The binder covers a patch of strands and neighbouring loops on a DUF1579 domain-containing protein from Bacteroidota. Hydrophobic side chains lie along the strands, with charged ones around the rim. The binder is a nanobody, numbered sequentially along the chain shown, as is the target. All structures and binding effects here are model predictions, and none has been measured.

Target: MKKYITIIVLAILSFGLNAQSENLDDKHKEYPIVKALIGDKWTGSGVLMGKEATFTMDWQRVLGNKFLKLEFQNERKSEDDKNIVFNATAFYKIVNDSTVVGNWFDIRGMTFPLKGSLTENELTIFWGNEETEMGKTIYYFSNNNVITVEDFVMNKGEYFKFGSAQYNIKD

Starting nanobody: QVQLQESGGGLVQAGGSLRLSCVASGRTISDDLMVWFRQAPGKERKFVAAILGGLTSYAESVKGRFTISRDNAKNTVHLQMNSLKPEDTAVYYCHSRRLGTKRDYWGKGTQVTVSS

Backbone model:
Amino acid sequence: MKKYITIIVLAILSFGLNAQSENLDDKHKEYPIVKALIGDKWTGSGVLMGKEATFTMDWQRVLGNKFLKLEFQNERKSEDDKNIVFNATAFYKIVNDSTVVGNWFDIRGMTFPLKGSLTENELTIFWGNEETEMGKTIYYFSNNNVITVEDFVMNKGEYFKFGSAQYNIKD
Amino acid sequence: QVQLQESGGGLVQAGGSLRLSCVASGRTISDDLMVWFRQAPGKERKFVAAILGGLTSYAESVKGRFTISRDNAKNTVHLQMNSLKPEDTAVYYCHSRRLGTKRDYWGKGTQVTVSS
């Protein structure tokens, strides 16, 4: 009995992988904001929690182009003039052409579910829950060659912007 | 033992000015989101102004007339209210929250009354 199960599983997996890889690229609709994000590493500058900060983001298609991976960093100075570095990795999947779902993992050991939406020029991500905090992040074209990212926290029924960055492609 | 104490309210004629202060004790507020809310009689509490570091935000109804500021040395937030209107009549509450936590704090409020 165990022999039959092992043999059948191996054959099915090999067949399924070949069939799926050939269909995805022909039917992909690519939003301009997603296409712009995926590329060389982005470097940004702006404000985080009322203090100047620098940012990087690196968006790549992974796992057979079925997911987007974000590698994110920000850096700012503490009151003691020491550099504070924050790192995170997130994975996103575009579903139903305009809906995004994902998960966030960061250097604090925190995880968050992510849910958002796409238009041609904007990606909106809602993050967190009532147990910790909730907010949103908006990625959008602010001009032809610049993506602006704005971070908002929900406080007593109102969104307050606590971060803003303008990103250019780093050479 | 964290406390927020508002002061500076009172009765003022339309077109006049008042400066509200919120002094914090038991906590340094320099890294907090500090917010002024107001509540008119029979109404829900509404956002007025917020400050976080160098970032400020205002309700549309008060833009250009009110200015929020912070004095970190005195652990105090101010709301300068100019060109006051009768519709600014409310109890004004100071609110403090540190992002990344669930903790928030409220003052007891200070009455502002603007007569026509």
């Amino acid at each position: 009995m165990k022999k039959y199960i092992t043999i059948i599983v191996l054959a099915i997996l090999s067949f399924g992988l070949n069939a799926q890889s050939e269909n995805l690229d022909d039917k992909h609709k690519e939003y301009p904001i997603v296409k712009a994000l995926i590329g060389d590493k982005w470097t940004g500058s702006g404000v985080l929690m009322g203090k100047e900060a620098t940012f990087t983001m690196d968006w790549q298609r992974v796992l057979g182009n079925k997911f987007l991976k974000l590698e994110f960093q920000n850096e700012r100075k503490s009151e003691d003039d020491k550099n504070i570095v924050f790192n995170a990795t997130a994975f996103y999947k575009i579903v139903n052409d305009s809906t995004v779902v994902g998960n966030w993992f960061d250097i604090r050991g925190m995880t968050f579910p992510l849910k958002g939406s796409l238009t041609e020029n904007e990606l909106t991500i809602f993050w967190g829950n009532e147990e910790t905090e909730m907010g949103k992040t908006i990625y959008y074209f602010s001009n032809n060659n610049v993506i602006t990212v704005e971070d908002f926290v929900m406080n007593k029924g109102e969104y307050f912007k606590f971060g803003s960055a303008q990103y250019n492609i780093k050479d | 033992q964290v406390q927020l104490q508002e002061s500076g309210g009172g009765l003022v004629q339309a077109g006049g000015s008042l400066r509200l202060s919120c002094v914090a004790s038991g906590r340094t507020i320099s890294d907090d989101l500090m917010v002024w809310f107001r509540q008119a009689p029979g109404k829900e509490r509404k956002f007025v102004a917020a400050i976080l570091g160098g970032l400020t935000s205002y309700a549309e109804s008060v833009k250009g007339r009110f200015t929020i500021s912070r004095d970190n040395a005195k652990n105090t937030v101010h709301l300068q209210m100019n060109s006051l209107k009768p519709e600014d009549t409310a109890v004004y509450y100071c609110h403090s929250r540190r992002l990344g936590t669930k903790r928030d704090y409220w003052g007891k409020g200070t009455q502002v009354t603007v007569s026509s």

At the start, the binder's L33 (CDR1), A50, L52, L55 and S57 (CDR2) and L99 (CDR3) cover a patch that includes the target's V47, M49, V153, F160 and F162. The binder's R97 and D104, both in CDR3, form salt bridges with the target's E133 and K156, respectively. Each variant is made from the best design so far, called the template, and compared with it.

One variant changes T to S at position 28, D to H at 32, R to E at 98 and D to K at 104. Its predicted hold on the target is far weaker, and the model cannot place it reliably. Of these residues, only D104 has a steady contact in the template. Lysine there would turn the salt bridge with the target's K156 into a repulsion, a plausible cause that the combination does not isolate.

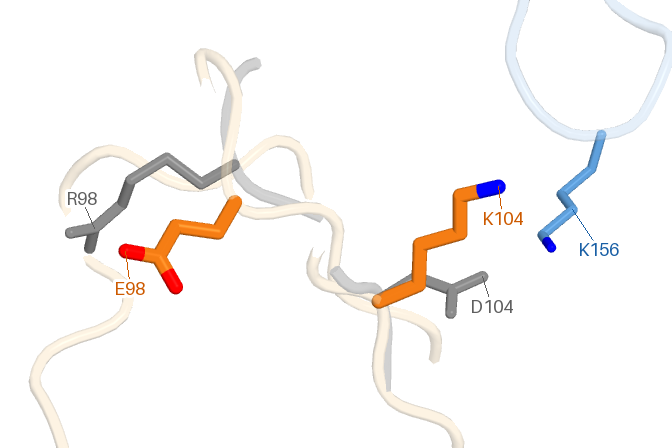
D to K at 104 and R to E at 98, laid onto the template's pose with target K156; old side chains are gray, new ones orange and target residues blue. In every panel, a dashed line is a polar contact in that particular model; the description keeps to bonds found in a majority of the models.

The binder bearing L to F at position 55, in CDR2, is predicted to outperform the template. Leucine rests against the target's V47, G50 and F162. Phenylalanine gives up G50, keeps V47 and F162, and extends along K161, G163 and S164. A broad, flat ring probably suits this stretch, where glycine and serine leave the strand exposed. Although the binder's H95 and W106 stop resting on the target's K156, this variant becomes the template.

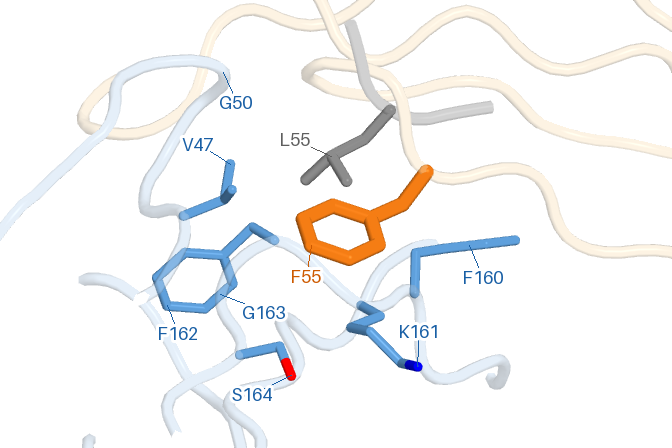
L to F at 55, with target V47, G50 and F160 through S164.

Changing L to R at position 52, S to R at 57, L to M at 99 and G to Y at 100 likely makes a far looser binder, with no dependable placement. In the template, L52 and L99 both lie against the target's M49 and F162, S57 grazes F160, and the backbone of G100 hydrogen-bonds to E133. Arginines may sit badly on this hydrophobic patch, and tyrosine may distort CDR3, but their effects cannot be separated.

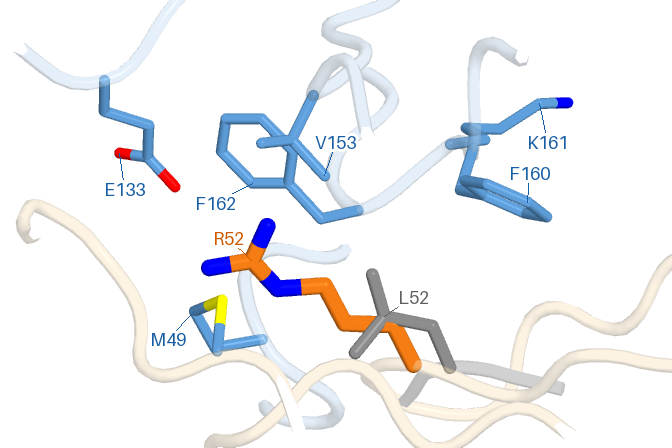
L to R at 52, with target M49, V153, F160 and F162.

With D to E at position 31, in CDR1, the predicted hold is essentially unchanged. In the current template, the aspartate only brushes the target's M49. The longer glutamate comes near the like charge of the target's E79, and the binder's K102 loses touch with the target's E131. Neither shift appears to matter much, and D31 stays.

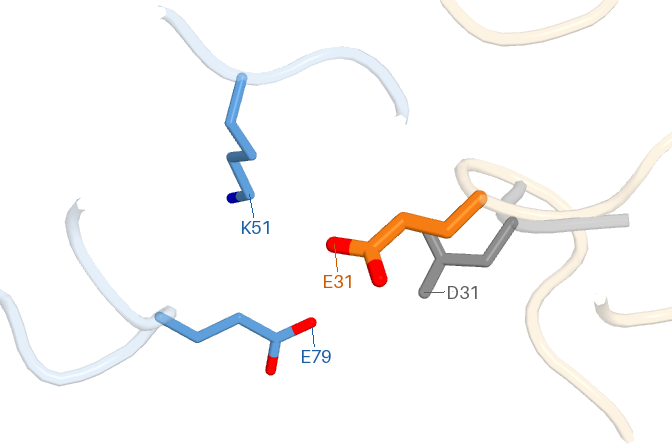
D to E at 31, with target K51 and E79.

The binder bearing R to K at position 103, in CDR3, is expected to perform like the template. Neither side chain touches the target steadily, and the positive charge is preserved. The binder's S57 settles more closely against the target's F160 without evident benefit, so the change is not kept.

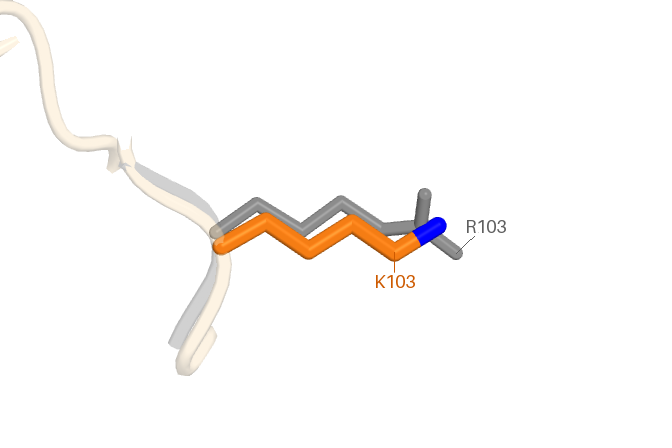
R to K at 103, with no target residue close enough to draw.

S to G at position 57, in CDR2, likely makes a looser binder than the template. Serine touches the target's F160 lightly, whereas glycine has no lasting contact, and the contact between binder K102 and target E131 also goes. These small losses explain little; glycine may also make CDR2 more flexible. S57 stays.

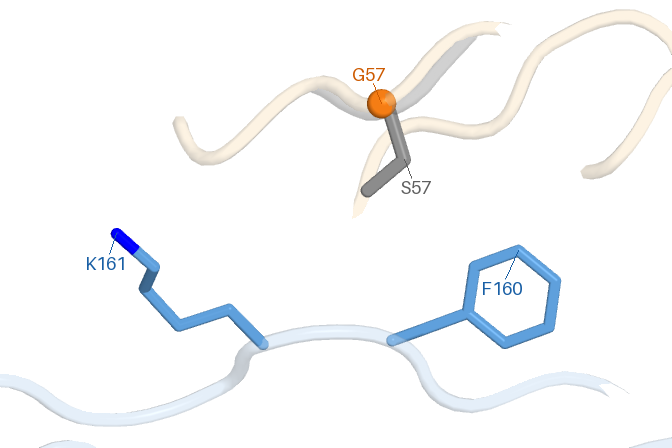
S to G at 57, with target F160 and K161.

In the variant with F to G at position 55, the predicted hold is weaker. Removing the ring leaves this position with no steady contact with the target's V47 or the strand from K161 to S164. Binder K102 again parts from target E131. The result supports the idea that the surface covered by the ring is useful, and F55 is retained.

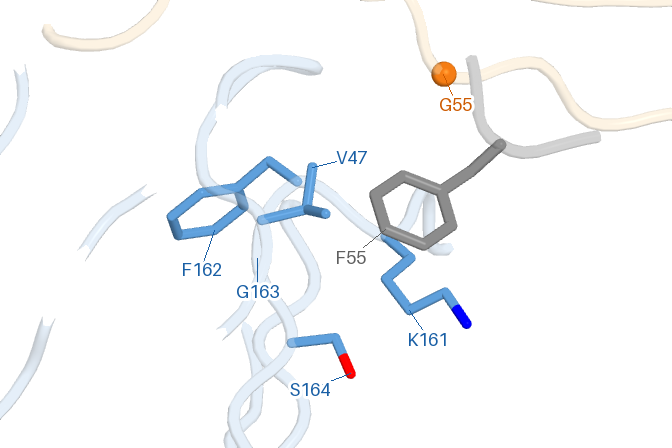
F to G at 55, with target V47 and K161 through S164.

The binder bearing L to F at position 33, in CDR1, is predicted to underperform the template by a wide margin. Leucine fits against the target's N155 and F160, but with phenylalanine the model finds no trustworthy arrangement. Since both side chains are hydrophobic, shape is the likelier problem: this site may have no room for a rigid ring.

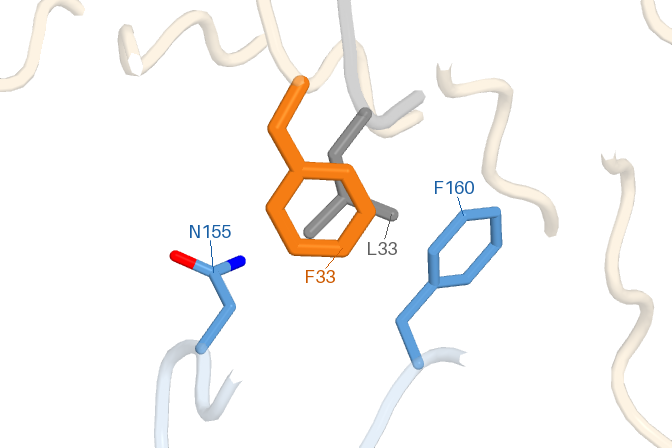
L to F at 33, with target N155 and F160.

Changing L to R at position 33, L to G at 52, F to W at 55 and S to T at 57 likely gives a far looser binder, whose position on the target is uncertain. Arginine brings length and charge to the site beside the target's N155 and F160. Glycine removes a side chain from M49 and F162, tryptophan enlarges the ring over the strand, and threonine adds a branch near F160. No single change can be blamed.

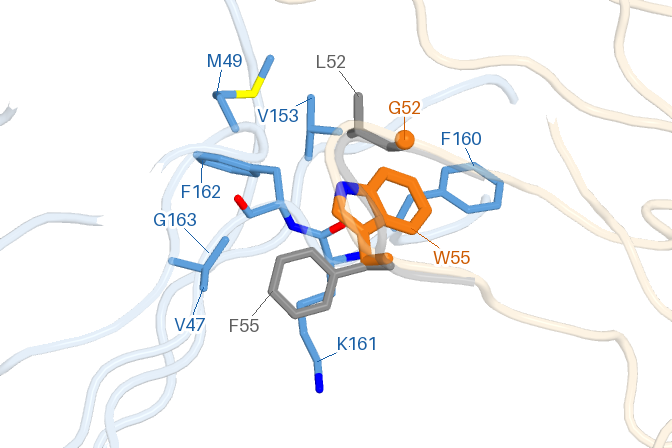
F to W at 55 and L to G at 52, laid onto the template's pose with target V47, M49, F160 and F162.

With L to Y at position 33, F to Y at 55, G to S at 100 and T to N at 101, the computed hold is far weaker, and no reliable complex emerges. The tyrosines replace residues lying on the target's F160 and F162, respectively. The CDR3 changes fall beside the target's E133, which G100 hydrogen-bonds and T101 grazes. A ring at 33 is again suspect, so this says little about tyrosine at 55.

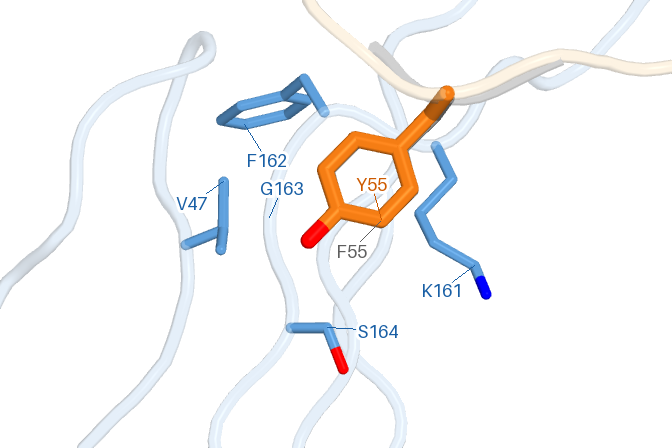
F to Y at 55, laid onto the template's pose with target V47 and K161 through S164.

The binder bearing only L to Y at position 33 is predicted to fall far below the template, again without a credible placement. This change is therefore enough to produce a loss like that of the preceding combination. Both aromatic replacements fare badly, suggesting that the space beside the target's N155 and F160 suits the smaller, branched leucine.

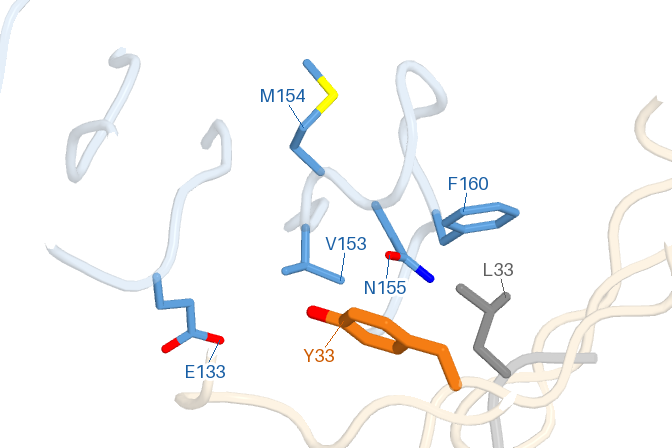
L to Y at 33, with target V153, M154, N155 and F160.

Changing G to L at position 53, R to L at 97, G to S at 100 and D to L at 104 likely makes a much looser binder, which the model cannot seat with confidence. Leucines at 97 and 104 cannot form the salt bridges with the target's E133 and K156. Another leucine adds bulk where G53 skims the target's V47, M49 and G50, and serine may disturb the backbone bond from position 100 to E133. The lost charge pairs are a reasonable explanation, though not an isolated one.

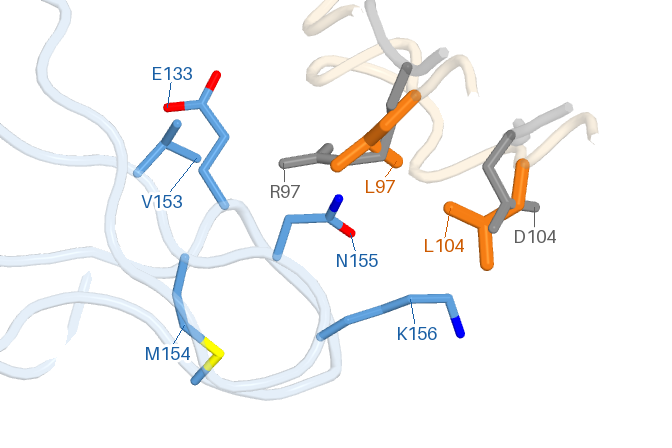
R to L at 97 and D to L at 104, with target E133, M154, N155 and K156.

In the variant with R to N at position 97, the predicted hold is far weaker. Arginine forms a salt bridge with the target's E133 and hydrogen-bonds to N155 and the backbone of M154. The short, neutral asparagine keeps only its contact with N155, hydrogen bond included. The binder's L99 also comes away from the target's F162. This position appears to need a positive charge with enough reach for E133.

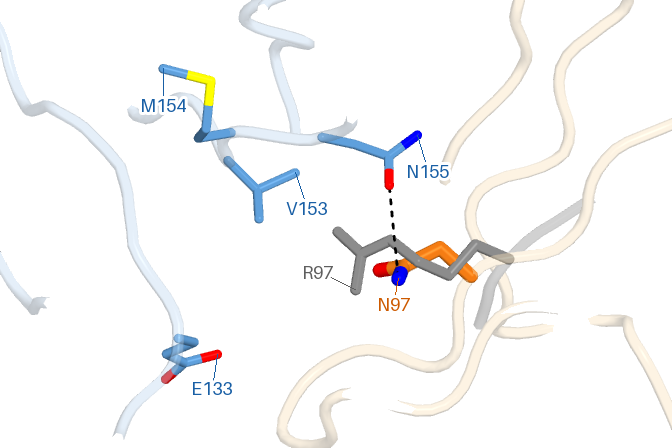
R to N at 97, with target E133, V153, M154 and N155.

The binder bearing T to S at position 28, L to S at 52, R to K at 97 and L to I at 99 is predicted to outperform the template. Lysine keeps the salt bridge with the target's E133 and lies against N155, without arginine's hydrogen bonds to M154 and N155. S52 keeps the target's F162 but loses M49, while I99 keeps both and loses V153. S28 newly brushes the target's E79, and the binder's K102 shifts from target E131 to T132. The contacts do not clearly explain the gain, and no one change can be credited. All four are carried forward in the new template.

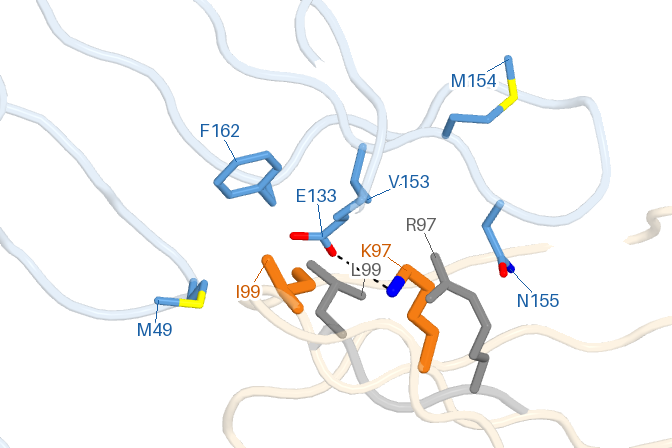
R to K at 97 and L to I at 99, with target M49, E133, N155 and F162.

F to T at position 55 likely makes a looser binder than this template. Where phenylalanine spans the target's V47 and K161 through S164, threonine only grazes K161. The binder's S52 also loses the target's F162. Like glycine, threonine seems too small to cover the strand, and F55 stays.

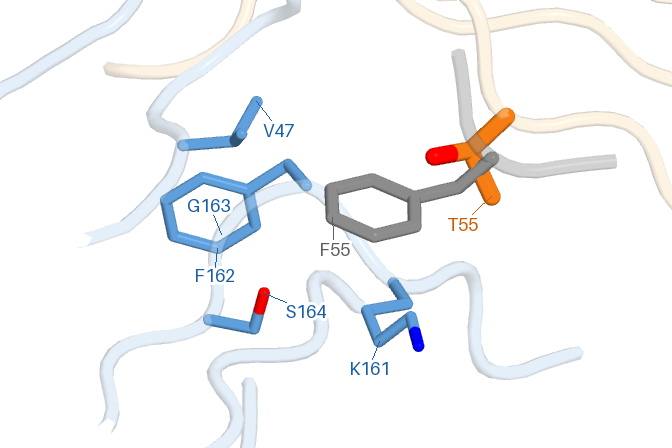
F to T at 55, with target V47 and K161 through S164.

With S to Y at position 57, the modelled hold is weaker. Serine hardly reaches the target's F160, whereas tyrosine lies against F160 and K161 and hydrogen-bonds to the K161 backbone. The binder's S52 also gains a bond to that backbone but leaves F162. The ring may push CDR2 into a less favorable position, so added contacts need not help. S57 is kept.

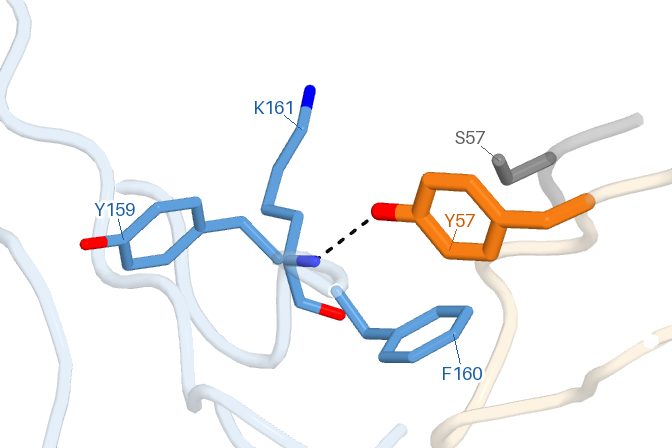
S to Y at 57, with target Y159, F160 and K161.

The binder bearing S to D at position 28, S to F at 52, F to D at 55 and K to I at 97 is predicted to underperform the template greatly, and its placement is unresolved. The aspartates put negative charge near the target's E79 and over the V47 and F162 patch. Phenylalanine adds bulk beside F162, and isoleucine cannot pair with E133. Any of these could contribute, and none is adopted.

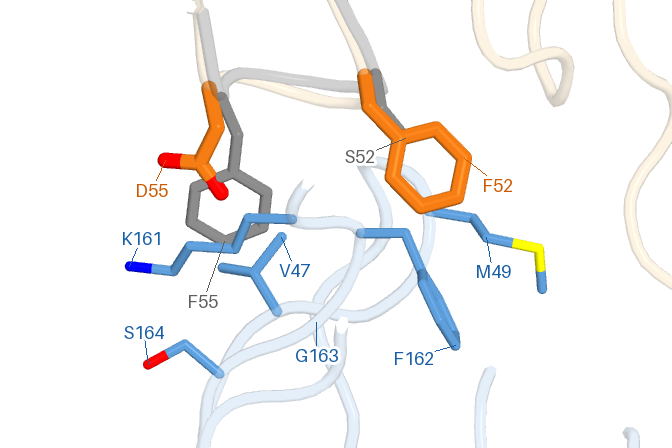
F to D at 55 and S to F at 52, laid onto the template's pose with target V47, M49, K161 and F162.

The best design overall carries S28, S52, F55, K97 and I99. It is predicted to bind far better than the starting nanobody, with moderate confidence in the modelled interface.

Final nanobody: QVQLQESGGGLVQAGGSLRLSCVASGRSISDDLMVWFRQAPGKERKFVAAISGGFTSYAESVKGRFTISRDNAKNTVHLQMNSLKPEDTAVYYCHSKRIGTKRDYWGKGTQVTVSS

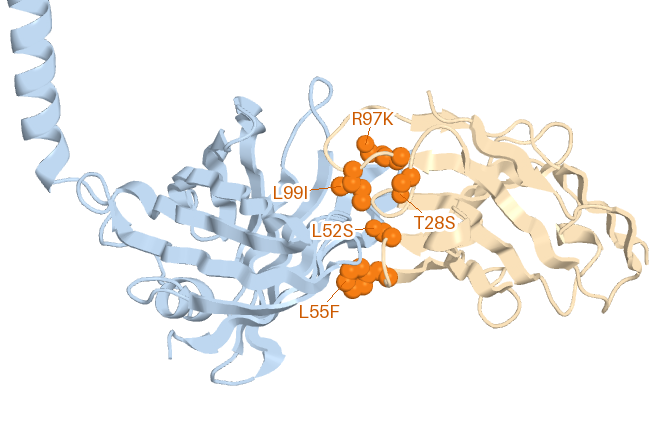
The final complex, with the target pale blue, the binder pale orange and the side chains that differ from the start as orange spheres.

Against this target, the predictions favor close-fitting hydrophobic cover bordered by complementary charges. On the binder, that means phenylalanine at 55 across the target's V47 and K161 through S164, leucine at 33 against N155 and F160, and leucine or isoleucine at 99 on M49 and F162. Position 97 is best filled by a long, positive side chain reaching the target's E133. Serine beats both glycine and tyrosine at 57, and is accommodated at 52 in the best combination. The binder's G100 and D104 keep their bonds to the target's E133 and K156, although neither is tested alone. Conservative changes at 31 and 103 make little difference. The predictions argue against aromatic rings at 33, small residues at 55 and loss of the positive charge at 97.